The target is a ParB-like nuclease domain-containing protein from Amycolatopsis marina, possibly a single domain of it.

Target sequence: MFGRFIRTELNWDAAARSGCHVSTRNCRLRTELGEFHTVWYLGPHGGRAGVNDPSARPLRVREAGAPALLTAERNLVVREFENEFVRAGAPATLELPVYETESGVRILLDGNHRAVAAHRSGLPVDLLIHRLHGPADAAILPDLVHYRG

Its site combines a helix bearing Trp12, Asp13 and Ala16, strands carrying Val22, Glu95, Pro97, His130 and Leu132, loops that include Ile6, Thr8, Leu10, Leu109 and Asp110, and a further helix with Arg114. A 63-residue minibinder meets this surface with its first and third helices.

Starting binder sequence: MEENPEKFLAFAYVLLRNRFGGNPKKKEILRDILDRIPKLRAEGKSPIEIVKYIQEFIREFFR

Predicted structure:
Amino acid sequence: MFGRFIRTELNWDAAARSGCHVSTRNCRLRTELGEFHTVWYLGPHGGRAGVNDPSARPLRVREAGAPALLTAERNLVVREFENEFVRAGAPATLELPVYETESGVRILLDGNHRAVAAHRSGLPVDLLIHRLHGPADAAILPDLVHYRG
Amino acid sequence: MEENPEKFLAFAYVLLRNRFGGNPKKKEILRDILDRIPKLRAEGKSPIEIVKYIQEFIREFFR
């Protein structure tokens, strides 16, 4: 499962050809963090699914906070990060890369476990969000097939 | 538009830091990657070519 911590499916050449651009902003809203989409998917029977499964449903950060929706392995890692945030004290500080479409879909390119842990912790958050802005084009990022509307 | 390639390389640093900046062992990996970037530039690699190198290095490391 080594690729699970890095979104290698991002096609950098396609992003450049499509005129994608980068911006950075701060955010202190845990509700906004909750609206980001993880790259984690559920199948129709509630099990783990992959991005290439046409029946898969993507999970938002706020949805993935429910332990029943995650594998035991993911829950363990999320709990470890949650404990780290509690030890460090408020606020839960995160630097997050996201792919953002014109319709406002925001997909985490990394940091899924930490994002879910920070949201689930209930702590105040302090986010530095690095956004790659581009079209909802699966040639750039396969996840985008799930967000056509 | 011409500035996009360098911004993509800067964005790739965010991915590297998120992946490798969290503990001393992972920071060694980050340092190895960062040490290679000036050599790639000296070889004439463009920012996009460097981003693709970083992506491939990470994939091979976690193979």

All structures and effects described here come from computer prediction, not measurement, and may not reflect real binding. Each round makes changes to the template, meaning the best binder so far.

If N18S and F62L go into the binder, is the complex predicted to be more or less stable?

Result: More stable, and this becomes the template. In helix 1, Asn18 hydrogen-bonds to the target's Arg114 and Glu95 backbone, whereas the shorter Ser18 bonds to the target's Asp110. In helix 3, position 62 moves from the target's Phe2 to its Ile6. The binder's Arg19 also gains a backbone hydrogen bond to that same Asp110. A small hydroxyl group may suit this acidic loop, though either change could be responsible.

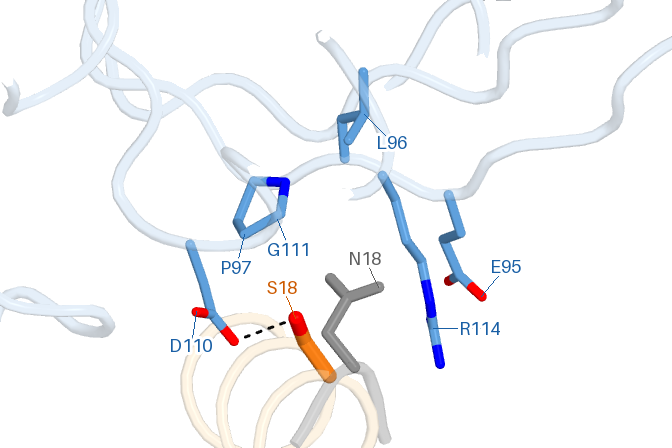
N18S near the target's Glu95, Asp110 and Arg114, with the old side chain gray, the new one orange and target residues blue. Each close-up shows one of several predicted models, with close polar atoms joined by dashes; the text follows the consensus of the predictions, so the two can differ.

What are V14I, L15V and S18D expected to do to binding?

Result: They are predicted to impair it severely, and the template stays. No reliable bound arrangement emerges. In the template, Val14 and Leu15 lie against the target's Pro97, and both changes alter that nonpolar fit. Asp18 would also put a negative charge beside the target's Asp110, a plausible source of repulsion.

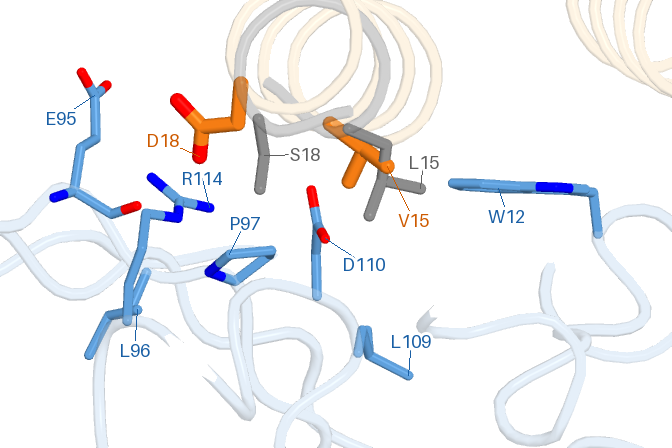
S18D and L15V near the target's Pro97, Leu109 and Asp110.

Does V51A weaken the modelled interaction with the target?

Result: No, it tightens, and the change is kept. Both valine and alanine at this helix 3 position touch the target's Trp12. With alanine, the binder's Lys52 also settles against that ring and the target's Asp13, and its Glu3 bonds to the target's Val22 backbone. The smaller side chain probably lets the helix sit closer to the bulky tryptophan.

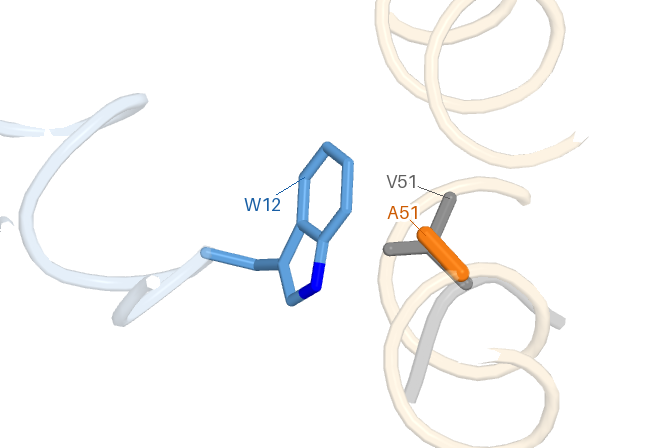
V51A beside the target's Trp12.

Are F11I and V14T neutral as far as predicted binding goes?

Result: No, they are strongly detrimental and are dropped. Phe11, in helix 1, spans the target's Trp12, Val22, Pro97, Leu109, His130, Arg131 and Leu132. Ile11 no longer reaches Pro97, Leu109 or Arg131. Thr14 keeps valine's contacts and adds the target's Glu95 and Leu96, but puts a polar group where a methyl sat. A less complete hydrophobic fit may explain the loss.

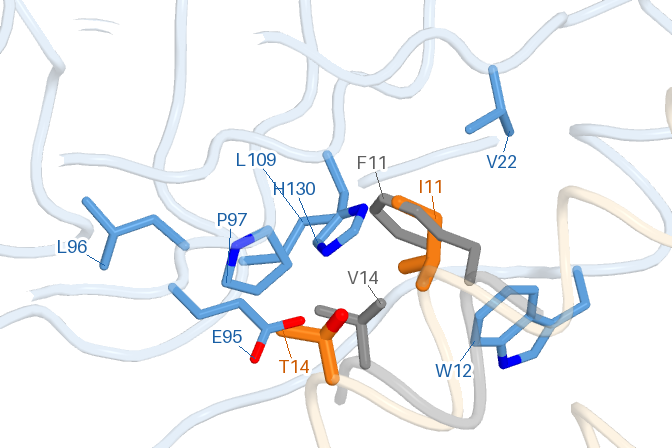
F11I and V14T among the target's Trp12, Val22, Pro97, Leu109 and His130.

What happens to computed binding in the variant with V14L, A51I, K52R and R59A?

Result: It likely falls sharply, so the template stands. The variant cannot be placed on the target with confidence. Leu14 adds bulk by the target's Pro97 and His130, Ile51 adds bulk by its Trp12, and Arg52 reshapes the salt bridge to its Asp13. The binder's Arg59 has little contact to lose. Crowding at position 51 would agree with the earlier gain from alanine, but remains a guess.

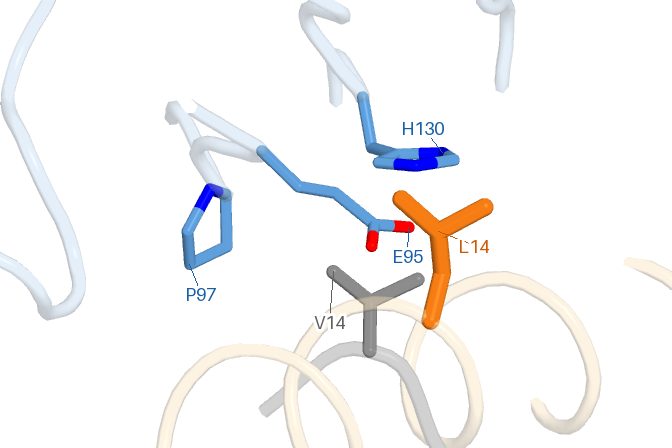
V14L laid onto the template's pose, near the target's Glu95, Pro97 and His130.

Would I48R make the predicted complex more or less stable?

Result: Much less stable, and it is set aside. Ile48, in helix 3, only grazes the target's Trp12 and Asp13. Arg48 forms a salt bridge with Asp13 and touches the target's Ala16, yet the binder's Glu3 and Lys7 lose their hold on the target's Val22. The long, charged side chain may shift the binder at the expense of helix 1.

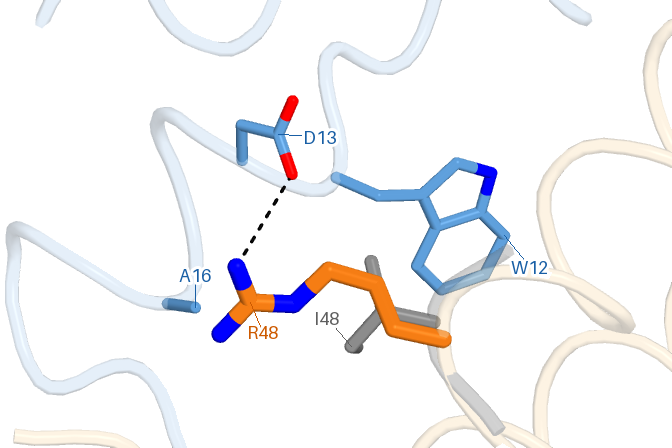
I48R near the target's Trp12, Asp13 and Ala16.

How should E3Q, K7T, F11L and R19Y affect modelled binding?

Result: They leave it about unchanged, and the template remains. Along helix 1, Gln3 bonds to the target's backbone at Ala16 and Cys20 instead of Val22, while Thr7 still touches Val22. Leu11 retains only the target's Trp12 and Leu132. Tyr19 lies on the target's Gly3 and Ile6, without the backbone bond to its Asp110. Gains elsewhere, such as the binder's Leu15 reaching the target's Leu109, may offset the missing phenyl ring.

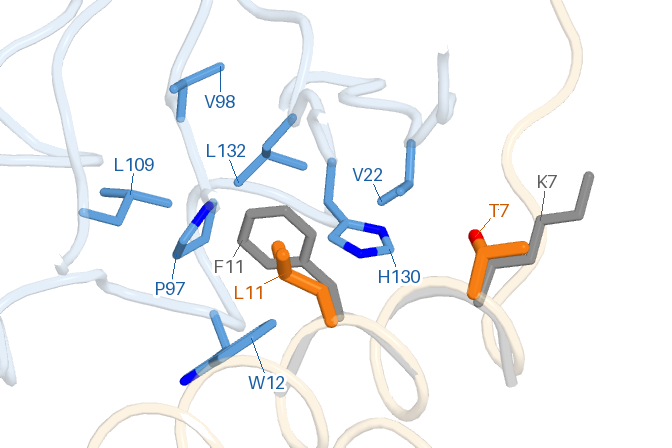
F11L and K7T near the target's Trp12, Val22, Pro97 and Leu132.

Do K7V and Q55L weaken the predicted interaction?

Result: Yes, greatly, and neither is kept. No dependable pose is found. The template's Lys7 rests on the target's Val22, and its Gln55, in helix 3, hydrogen-bonds to the target's Trp12 and Leu10 backbone. Leucine's side chain cannot make those bonds. Since position 7 has already accepted threonine, which is shaped like valine, losing the amide is the likelier cause.

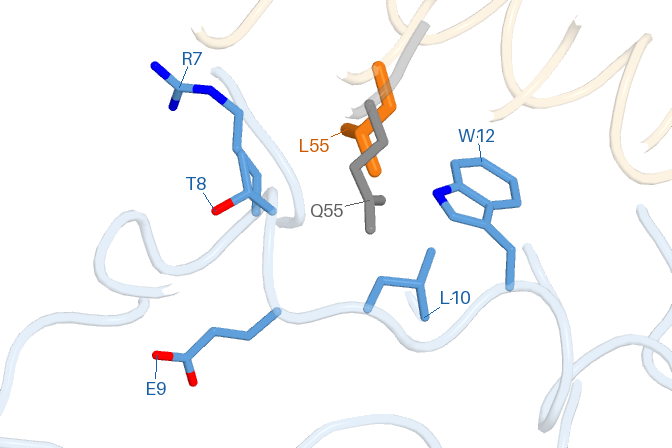
Q55L near the target's Thr8, Leu10 and Trp12.

Is the pairing of S18Q and R19W expected to be neutral for binding?

Result: No, it is predicted to be very detrimental and is discarded. The variant has no trustworthy placement. In the template, Ser18 touches the target's Pro97 and bonds to its Asp110 and Arg114, while Arg19 lies on its Ile6. A longer glutamine and a broad tryptophan may be too much for this end of helix 1.

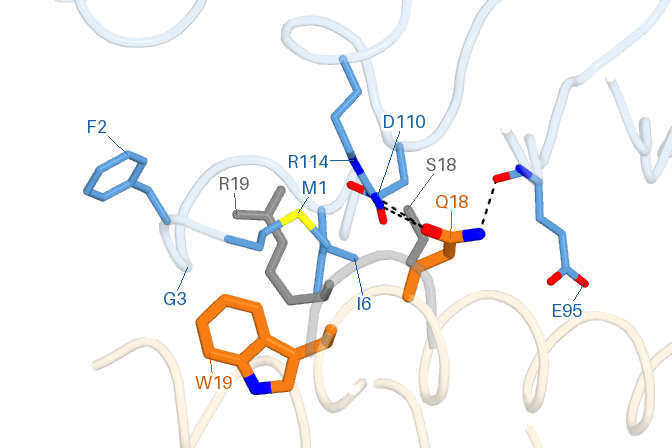
S18Q and R19W near the target's Ile6, Asp110 and Arg114.

What happens to modelled binding with F20A, G21K and N23H?

Result: It likely goes up, and all of them enter the template. Position 20 ends helix 1, and positions 21 and 23 lie in the following loop. None has a steady target contact beforehand, and only Lys21 gains one, against the target's Arg114. Two positive side chains are not obvious partners, so the contacts explain little. A change in the loop's shape may contribute.

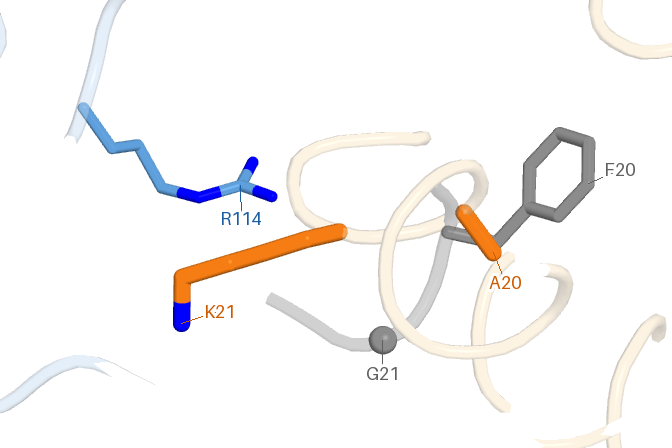
G21K and F20A near the target's Arg114.

With K52L, Q55R and R59F in the binder, is the computed complex more or less stable?

Result: Far less stable, so the template is retained. No convincing bound structure appears. Leu52 cannot form lysine's salt bridge with the target's Asp13. Arg55 replaces the amide that bonds to the target's Trp12 and its backbone at Thr8 and Leu10, and Phe59 replaces an arginine that only brushes Thr8. This face of helix 3 seems to depend on well-matched polar groups.

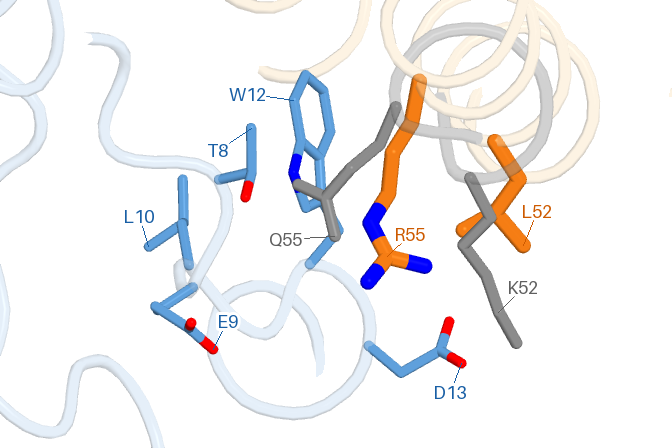
Q55R and K52L near the target's Thr8, Leu10, Trp12 and Asp13.

What do N4R, K7S, F8L and L16A do to predicted binding?

Result: They enhance it, and the set is carried forward. All lie in helix 1. Arg4 makes a new hydrogen bond to the target's Gly19 backbone, and Ser7 stays on its Val22. Leu8 keeps the target's Trp12, Ala16 and Cys20 but gives up its Val22 and Leu132. Position 16 has no steady contact either way. The binder's Arg19 gains bonds to the target's Thr8 and Leu109 backbone. Smaller side chains may let the helix reseat, though no one change can be credited.

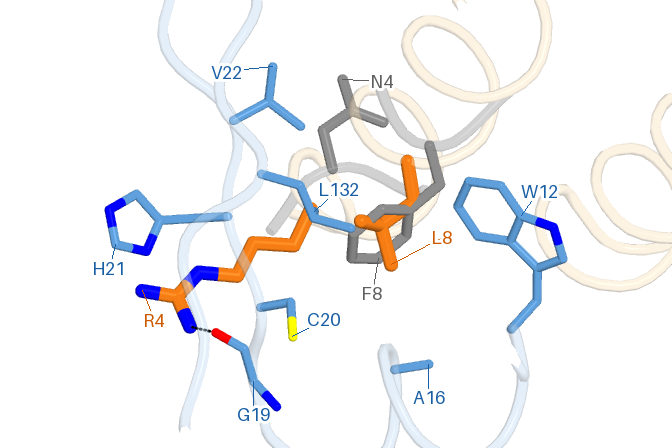
F8L and N4R near the target's Trp12, Ala16, Gly19, Cys20 and Val22.

Does Y13I weaken the computed interaction?

Result: No, it is essentially unaffected, and the template keeps Tyr13. Neither side chain at this helix 1 position makes lasting contact with the target, which probably explains the indifference.

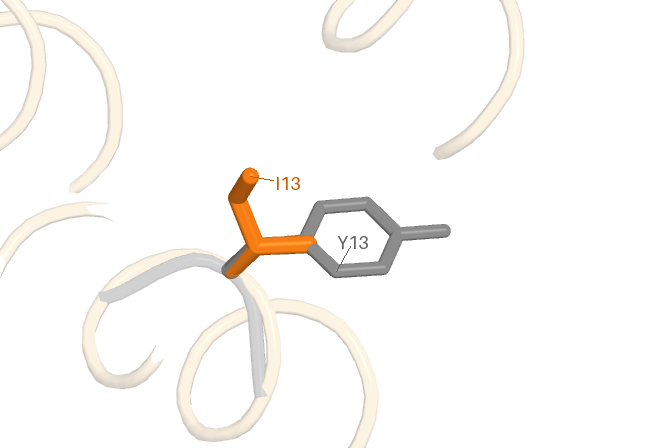
Y13I, with no target residue close enough to be drawn.

Are R17H, S18F, G22Q and Q55R together neutral for modelled binding?

Result: No, they are highly detrimental and are not adopted. His17 loses arginine's salt bridge to the target's Glu95. Phe18 spreads onto the target's Glu95, Leu96 and His130 but lacks serine's bond to its Asp110. Arg55 keeps the bond to the target's Leu10 backbone and loses the one to its Trp12. Position 22, in the loop, stays marginal. The added surface apparently cannot replace the lost polar pairings.

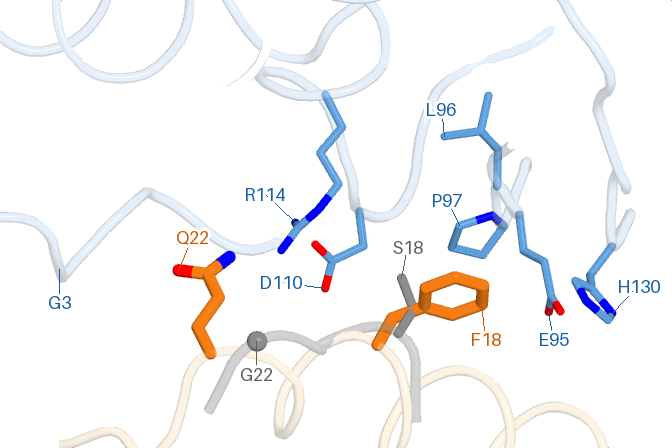
S18F and G22Q near the target's Glu95, Pro97, Asp110, Arg114 and His130.

What happens to predicted binding in the variant with L8A, F11K and L15F?

Result: It likely drops steeply, and the template holds. The binder finds no reliable position. Ala8 would offer less surface to the target's Trp12, Ala16 and Cys20. Lys11 would bring a charge among the target's Val22, Leu109 and Leu132, and Phe15 could crowd its Pro97. Any of these might disrupt the hydrophobic face of helix 1.

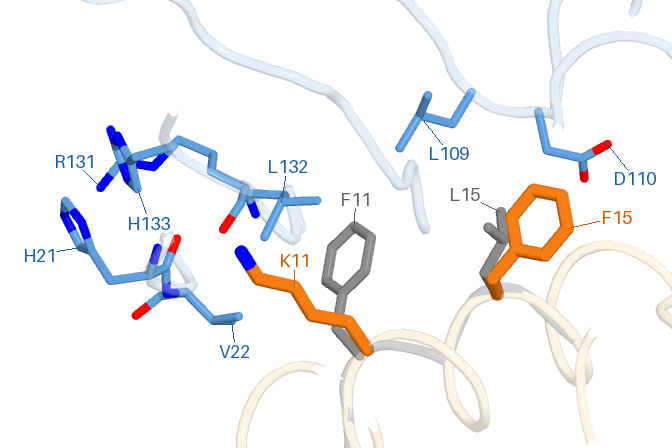
F11K and L15F laid onto the template's pose, near the target's Val22, Leu109 and Leu132.

If I58V goes into the binder, is the modelled complex more or less stable?

Result: About equally stable, so Ile58 stays. In the template this helix 3 residue has no steady target contact, and valine only skims the target's Ile6. Removing a methyl group here seems to cost little.

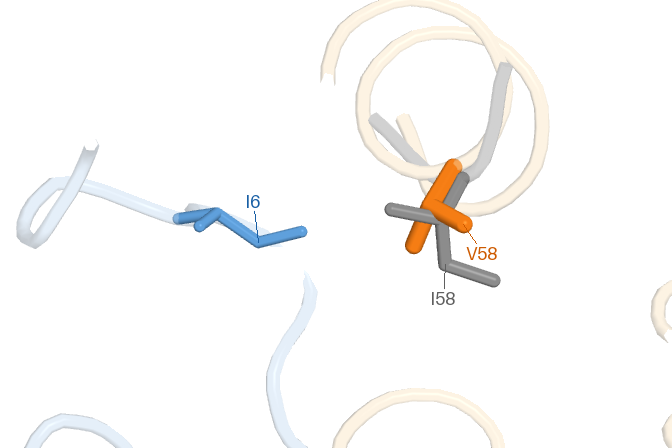
I58V near the target's Ile6.

What is I54V expected to do to binding?

Result: Predicted binding is essentially unchanged, and Ile54 stays. Neither side chain at this helix 3 position steadily touches the target, so the conservative swap probably leaves the interface alone.

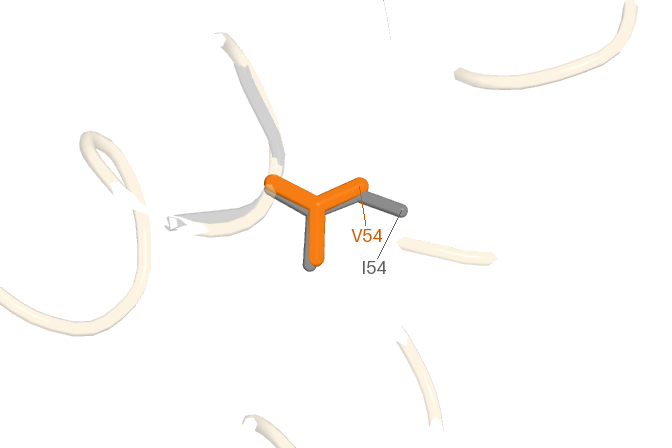
I54V, with no target residue near enough to be drawn.

The best design overall is the template from round 12, carrying N4R, K7S, F8L, L16A, N18S, F20A, G21K, N23H, V51A and F62L. It is predicted to bind far better than the starting binder, with a confidently modelled interface.

Final binder sequence: MEERPESLLAFAYVLARSRAKGHPKKKEILRDILDRIPKLRAEGKSPIEIAKYIQEFIREFLR

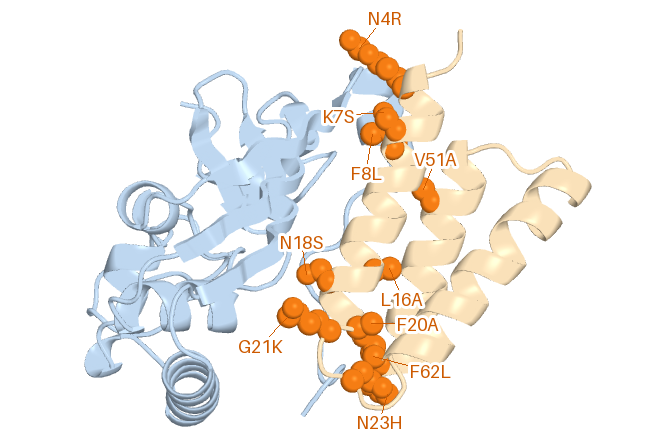
The whole final complex, with the target pale blue, the binder pale orange and side chains that differ from the start as orange spheres.

The predictions favor a nonpolar face on the binder's helix 1. Leu8 covers the target's Trp12 and Ala16, Phe11 spans its Val22, Pro97, Leu109 and Leu132, and Val14 and Leu15 meet its His130 and Pro97. Position 11 tolerates leucine in one combination, whereas variants with isoleucine or lysine there fare badly. Around this face, the favored design pairs Arg4 with the target's Gly19 backbone, Arg17 with its Glu95, a small Ser18 with its Asp110, Arg19 with its Thr8, and Lys21 with its Arg114.

On helix 3, the predictions favor a small Ala51 against the target's Trp12, a positive Lys52 for its Asp13, and the amide of Gln55 for its Trp12 and Leu10 backbone. The binder's positions 13, 54 and 58 accept the nonpolar swaps tried. They argue against arginine at binder position 48 and, less directly because other changes come along, against bulk at 51, acidic or large side chains at 18, and replacing Gln55.